# Fitting a nanobody to thioredoxin 2

The nanobody covers a patch of Escherichia coli O6:H1 thioredoxin 2 where a strand runs into a mostly nonpolar loop, flanked by helices. Every structure and outcome here comes from computational prediction, and none has been confirmed by experiment.

Target sequence: MNTVCTHCQAINRIPDDRIEDAAKCGRCGHDLFDGEVINATGETLDKLLKDDLPVVIDFWAPWCGPCRNFAPIFEDVAQERSGKVRFVKVNTEAERELSSRFGIRSIPTIMIFKNGQVVDMLNGAVPKAPFDSWLNESL

Starting nanobody: QWQLVESGGGLVQAGGSLRLSCTASGFIISRAVVGWYRQTAGNEREWVAVIFVKKQTLYADSVKGRFTISRDNAKNTVYLQMNSLKPEDTAVYYCAADYDWSEDESWGQGTPVTVSS

Modelled complex:
């Protein structure tokens, strides 16, 4: 399968049976699956969306209270689903072109991408259990 | 002051129905993500259903097909319609908005539901 390095955005091909073996990026040497939420910009998001793994994006802003409550939940789920799902965040204050392009009218907005296409979204923050349930149904 | 008040609980036979109400005062409920939760003695509170601002809904597996969450903006109220009730549904039911679900002190008294066999 092909996955995108979260540090340098190089595409890495990994045999499906070796994903759990802490693979490193062939270009920059960073771990491909470190369970971290990836901060994306207008320069990196399109490359990140080329991942064969599903990509879940949290569109947020620093002034947003519900976003702050949701951030640790998003981080916990990213650790739990490392190697199976990519978790990305976009600061809508810093990335106005991305916010406009995806039609973000409220925050947080959480979108699921498969093969570069939006397949589902939530308009609002939720606790961990309903978030996990939604991911299981939509992924 | 911002407040959510639960009501509509009671005693019902297995197979019966109840409708719970979650009424907001001091804020507009349609601008919040609102969830129903339940708790039995000695156990952690579990989520039951969530309704989003744009009316998308999520349900716990244990209640799918039996419970329906809905919102009446004119009454500033979120409902939980509970059908085909089972003894396992016996609990105190709570509602909370996305502003309230982060800490224990934000939960109200709840509305008790008892389902008899």
């Amino acid at each position: 399968m092909n996955t995108v390095c979260t540090h340098c955005q190089a595409i890495n091909r990994i045999p499906d049976d070796r994903i759990e073996d802490a693979a490193k990026c062939g270009r920059c040497g960073h771990d491909l699956f470190d369970g971290e939420v990836i901060n994306a910009t207008g320069e990196t998001l399109d490359k990140l969306l080329k991942d064969d793994l599903p990509v879940v994006i949290d569109f947020w802003a620093p002034w947003c209270g519900p976003c702050r409550n949701f951030a640790p939940i998003f981080e916990d789920v990213a650790q739990e689903r490392s190697g199976k799902v990519r978790f990305v965040k976009v600061n809508t204050e810093a990335e106005r072109e991305l916010s406009s392009r995806f039609g973000i009218r409220s925050i947080p907005t959480i979108m699921i991408f498969k093969n570069g296409q939006v397949v589902d979204m939530l308009n609002g923050a939720v606790p961990k259990a309903p978030f996990d349930s939604w991911l299981n149904e939509s992924l | 002051q911002w407040q959510l008040v639960e009501s509509g609980g009671g005693l019902v036979q297995a197979g019966g129905s109840l409708r719970l109400s979650c009424t907001a005062s001091g804020f507009i409920i349609s601008r919040a993500v609102v969830g129903w939760y339940r708790q039995t003695a000695g156990n952690e509170r579990e989520w039951v259903a969530v309704i989003f601002v744009k009316k998308q809904t999520l349900y716990a597996d244990s209640v799918k097909g039996r419970f329906t969450i809905s919102r009446d903006n004119a009454k500033n109220t979120v409902y939980l319609q509970m059908n085909s009730l089972k003894p396992e549904d016996t609990a105190v039911y709570y509602c909370a908005a996305d502003y309230d679900w982060s800490e224990d002190e934000s939960w109200g008294q709840g509305t008790p539901v008892t389902v008899s066999s």

Numbering is sequential along each chain and follows no antibody scheme. Each round makes replacements in the current lead, the best design so far.

## The central loop and its neighboring strand

What does F52L/W101N do, when binder Phe52 rests on target Leu122, Gly124 and Val126, and binder Trp101 covers target Ile73 and Ala125 through Pro127? The modelled interface improves, giving a new lead. Leu52 keeps the Val126 contact, Asn101 only grazes the target, and binder Gln56 and Leu58 now reach Leu122. The smaller leucine may let CDR2 settle against the strand, though neither replacement is tested alone.

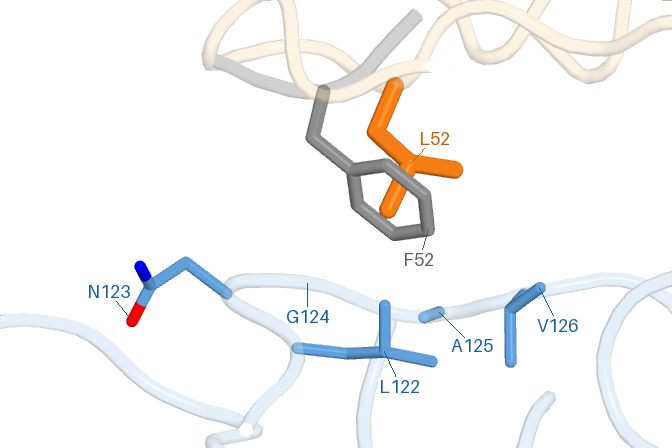
F52L beside target Leu122 through Val126, with the old side chain gray, the new one orange and the target blue. The close-ups each come from a single predicted structure, whose polar contacts are dashed; the discussion ignores those that don't recur across predictions.

Binder Leu52 touches target Val126, while binder Gln56 hydrogen-bonds to the backbone of target Met121 and Asn123. How does L52F/Q56K fare? It probably ranks worse and is dropped. Lys56 forms a salt bridge with target Asp120, but the pose shifts and binder Val50, Lys54 and Leu58 lose contacts, perhaps displaced by the bulkier Phe52.

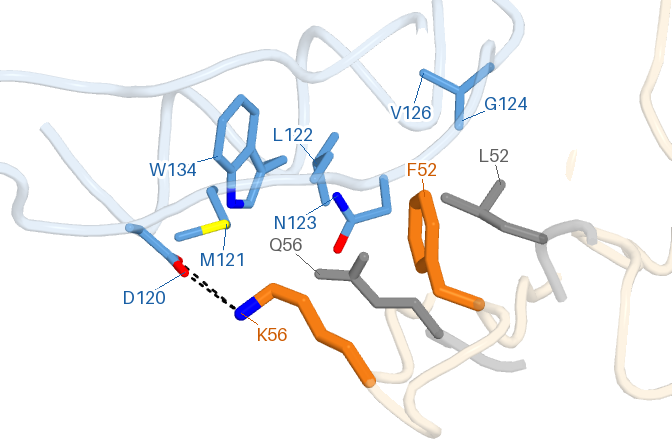
L52F/Q56K near target Asp120, Leu122 and Val126.

What about V50A/N101H, where Val50 lies against target Pro130 and Asn101 skims target Gly65 and Pro66? The ranking hardly moves, so the lead stays. Ala50 scarcely reaches Pro130, and His101 finds no steady partner. New hydrogen bonds elsewhere, to target Ser106 and Ser133, may offset the lost packing.

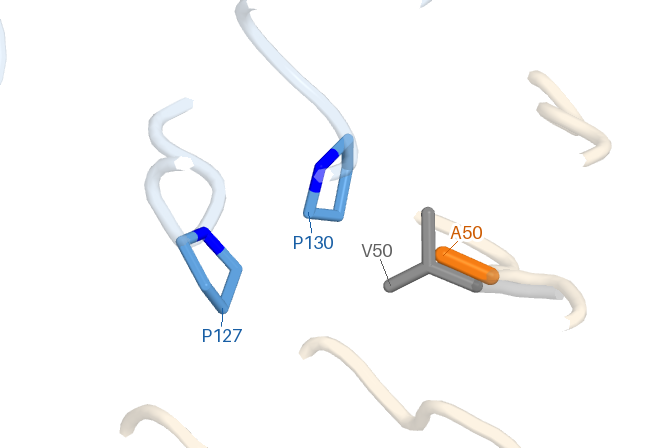
V50A beside target Pro127 and Pro130.

In CDR1, binder Val33 brushes target Ala125 and Pro127. Does changing it along with the loosely engaged Asn101, as V33I/N101V, matter? The variant comes out about level and is not kept. Ile33 settles on Ala125, apparently to little effect, while Val101 makes no lasting contact.

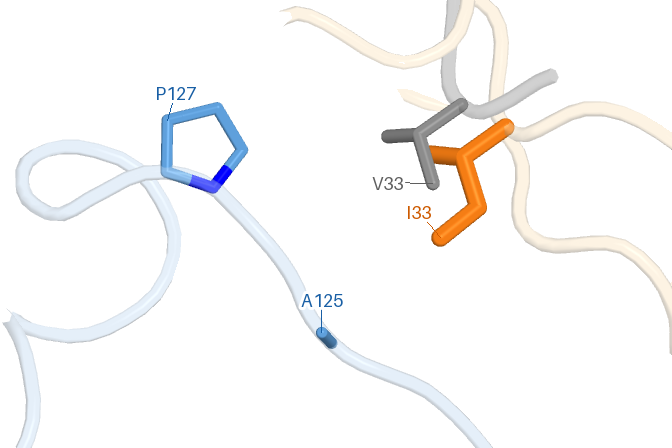
V33I beside target Ala125 and Pro127.

And V33I/L52V, which repeats the Val33 replacement and shortens the leucine touching target Val126? This pair is inferior by the score and is discarded. Ile33 again meets target Ala125, but Val52 only skims the loop, and binder Leu58 leaves target Leu122. Since the previous round tolerates Ile33, valine's shorter reach at position 52 is the likely cause.

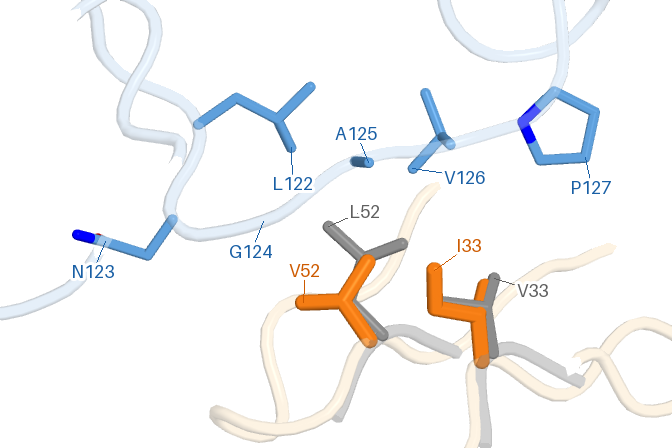
V33I/L52V along target Leu122 through Pro127.

What follows from V50F/T57I/N101R, given that Val50 touches target Pro130, Thr57 has no steady partner and Asn101 sits at the fringe? The design comes out ahead in the prediction and becomes the current lead. Phe50 spans target Pro127 and Pro130, and binder Leu58 adds target Val126, while Ile57 and Arg101 remain unengaged. Aromatic rings stack well on proline, making Phe50 a plausible but unproven contributor.

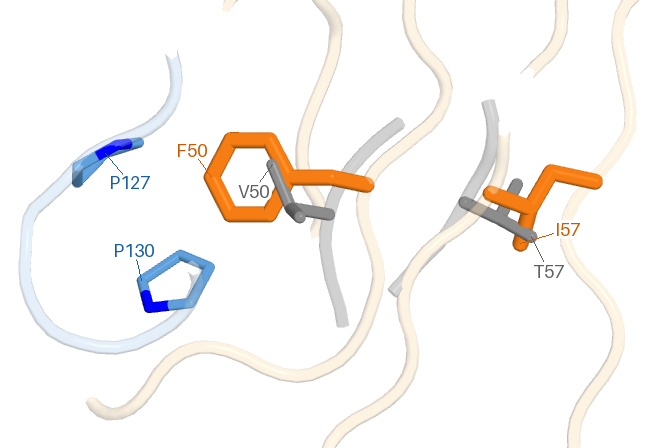
V50F/T57I with target Pro127 and Pro130.

## The strand face and the binder's periphery

Binder Gln56 bonds to the target strand and leans on its Leu122, whereas binder Asp98 and Ser102 lack steady contacts. Where does Q56S/D98V/S102L land? It ranks far worse and is rejected. The nanobody cannot be placed reliably, leaving no contacts to interpret. Serine may be too short to reach the strand, or losing Asp98 may disturb CDR3.

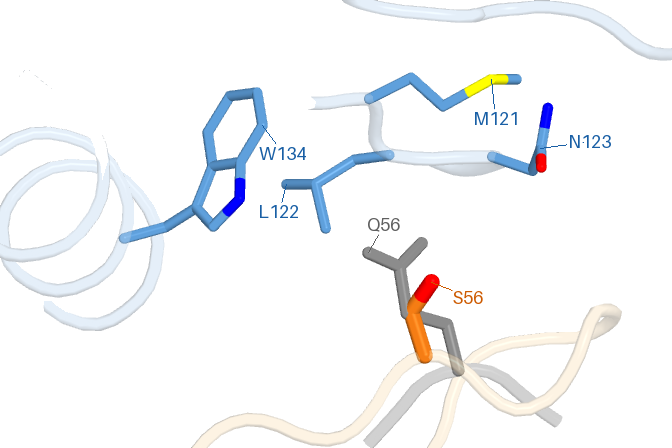
Q56S near target Met121, Leu122, Asn123 and Trp134.

How does V33Y/L58V compare, when Val33 grazes the central loop and Leu58 nestles among target Leu122, Val126 and Trp134? The modelled interface deteriorates sharply, and the lead stands. No trustworthy arrangement emerges. Tyrosine could crowd the loop, valine could underfill the hydrophobic patch, or both.

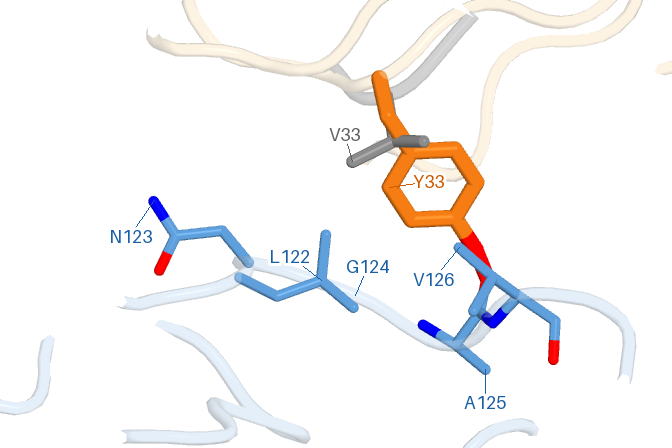
V33Y near target Leu122 through Val126, with the old binder laid onto the new pose.

Neither Arg31 nor Ser102 of the binder touches the target steadily, so what does R31E/S102L do? It ranks better, and both replacements carry forward. Glu31 and Leu102 also lack steady partners, so the contacts do not explain the gain.

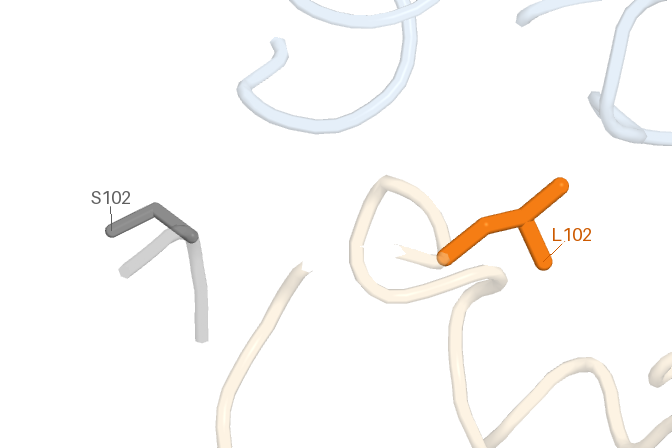
S102L, with the old binder laid onto the new pose and no target residue close enough to draw.

Binder Arg101 is likewise unengaged. What happens with R101W alone? The design comes out slightly ahead and takes the lead. Trp101, the starting residue, lies against target Pro127, and binder Tyr99 gains target Pro66. A broad ring probably suits this nonpolar surface better than a charged side chain.

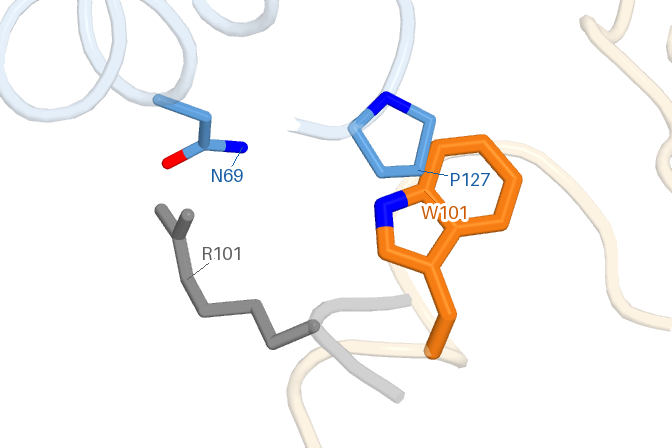
R101W near target Asn69 and Pro127.

What if L58D/W101R replaces both the leucine on target Leu122, Val126 and Trp134 and the tryptophan on target Pro127? The result is far inferior by the score and is set aside, with no dependable placement. Arginine at 101 costs little alone, which points to Asp58: burying a carboxylate among hydrophobic side chains is generally costly.

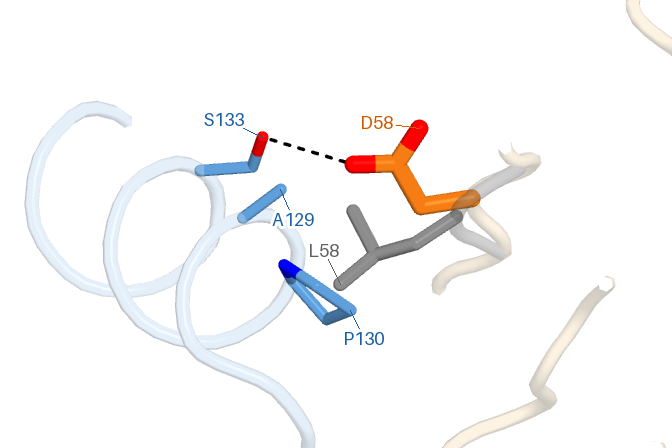
L58D near target Ala129, Pro130 and Ser133, with the old binder laid onto the new pose.

## The polar edges at Asp120, Asn123 and Asn69

Binder Gln56 still bonds to the strand backbone, and binder Tyr99 rests on target Pro66 and Asn69. How does Q56K/Y99D turn out? The modelled interface improves slightly, and both are kept. Lys56 pairs with target Asp120 while still touching target Leu122, and Asp99 hydrogen-bonds to Asn69. Binder Trp101 gains target Ile73, though binder Leu52 loses target Val126. Either new polar pairing could account for the margin.

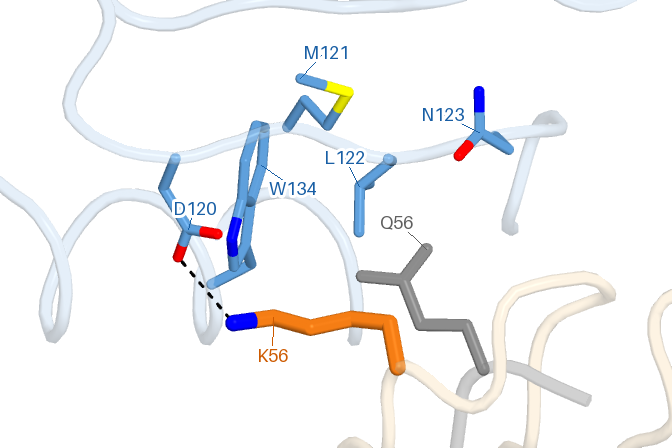
Q56K beside target Asp120 through Asn123 and Trp134.

What comes of E31R/K54D, with Glu31 free of steady contacts and Lys54 against target Asn123? It ranks slightly better and becomes the current lead. Asp54 keeps that contact and adds a hydrogen bond to Asn123, while Arg31 stays unengaged. The bond may help, although the two charge reversals cannot be separated.

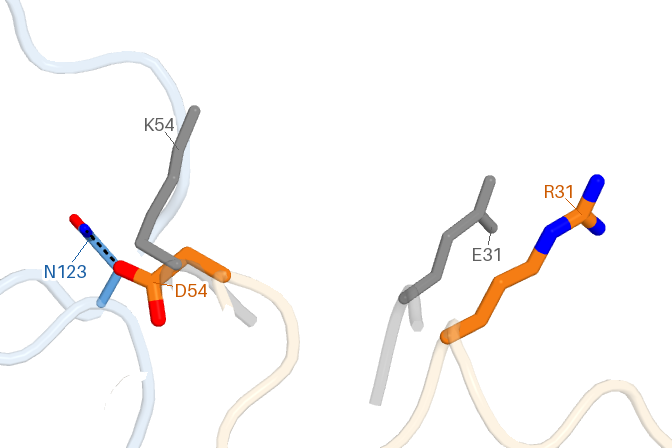
E31R/K54D with target Asn123.

Binder Leu52 now touches target Leu122 and Gly124, Asp54 bonds to target Asn123, and Trp101 spans target Ile73 and Pro127. What does L52H/D54Y/W101V bring? It falls far behind in the prediction and is dropped. Its position on the target is uncertain, possibly because several supports change at once, and no single replacement can be blamed.

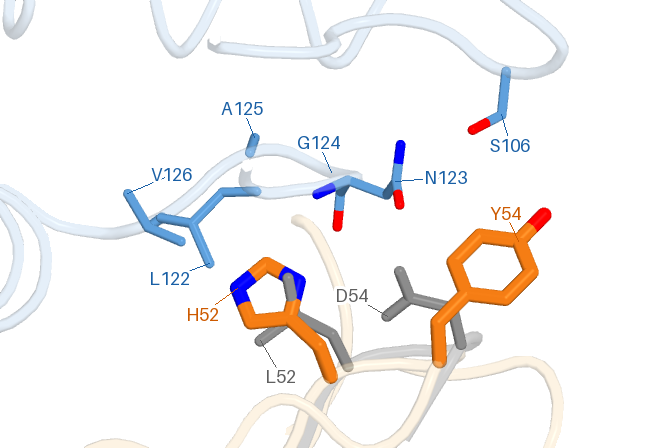
L52H/D54Y near target Ser106 and Leu122 through Val126.

Within CDR3, Asp99 bonds to target Asn69, and Trp101 covers target Ile73 and Pro127. How does D99G/W101R rank? Worse, leaving the lead unchanged. Gly99 merely brushes Pro127, Arg101 holds nothing steadily, and binder Leu102 loses a contact it has acquired with Asn69. Removing the ring probably explains part of the drop, and glycine may loosen the loop.

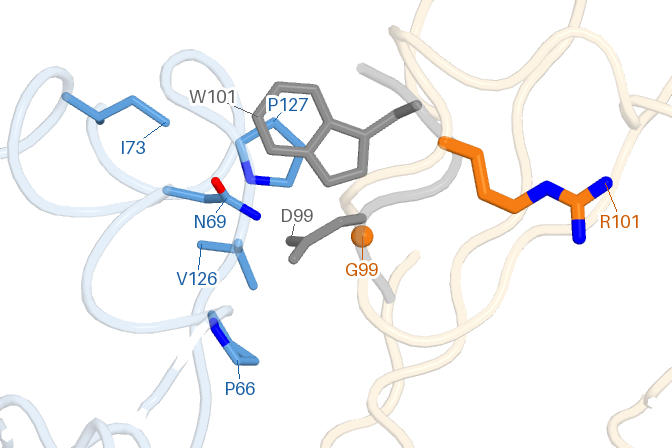
D99G/W101R near target Asn69, Ile73 and Pro127.

What of Y59Q/D99L, where Tyr59 grazes target Ser133 and Asp99 holds target Asn69? The score is essentially unchanged, and the lead remains. Gln59 still grazes Ser133. Leu99 loses the hydrogen bond but touches target Pro66, Asn69, Phe70, Ala125 and Val126, suggesting that nonpolar packing can substitute for it.

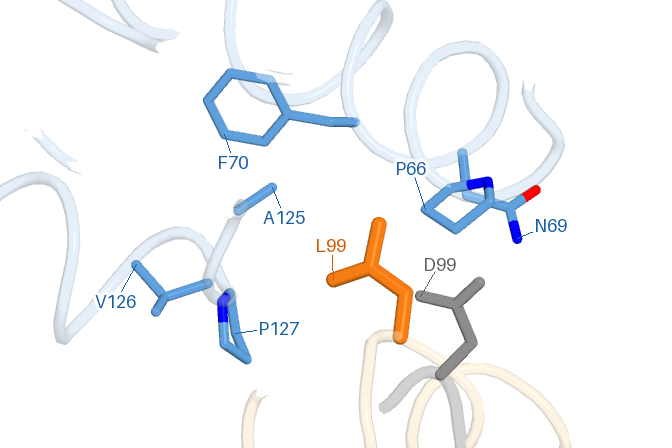
D99L among target Pro66, Asn69, Phe70, Ala125 and Val126.

## The whole interface

The best design is the lead produced by E31R/K54D. It ranks far better than the start, has a confidently predicted interface, and carries the net replacements V50F/F52L/K54D/Q56K/T57I/Y99D/S102L.

Its sequence: QWQLVESGGGLVQAGGSLRLSCTASGFIISRAVVGWYRQTAGNEREWVAFILVDKKILYADSVKGRFTISRDNAKNTVYLQMNSLKPEDTAVYYCAADDDWLEDESWGQGTPVTVSS

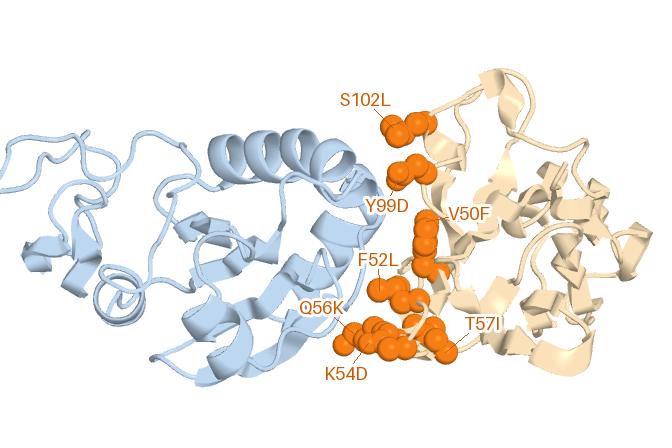
The final complex, with the target pale blue, the binder pale orange and side chains that differ from the start as orange spheres.

The predictions favor a hydrophobic center on the binder: leucines at 52 and 58 against the target's Leu122 region, and aromatic rings at 50 and 101 around target Pro127. Framework Trp47, on target Ala129, Pro130 and Ser133, and Lys64, paired with target Glu137, also take part but are never varied.

At the edges, the favored design matches binder Asp54 to target Asn123 and binder Lys56 to target Asp120, each associated with only a slight gain. Position 99 accepts aspartate or leucine beside target Asn69. The predictions argue against a negative charge at 58, a shortened side chain at 52, and stripping the contacts of 99 and 101 together. Tyr33, Ser56 and Val58 in the binder also deserve caution, though each appears only in combination with other replacements.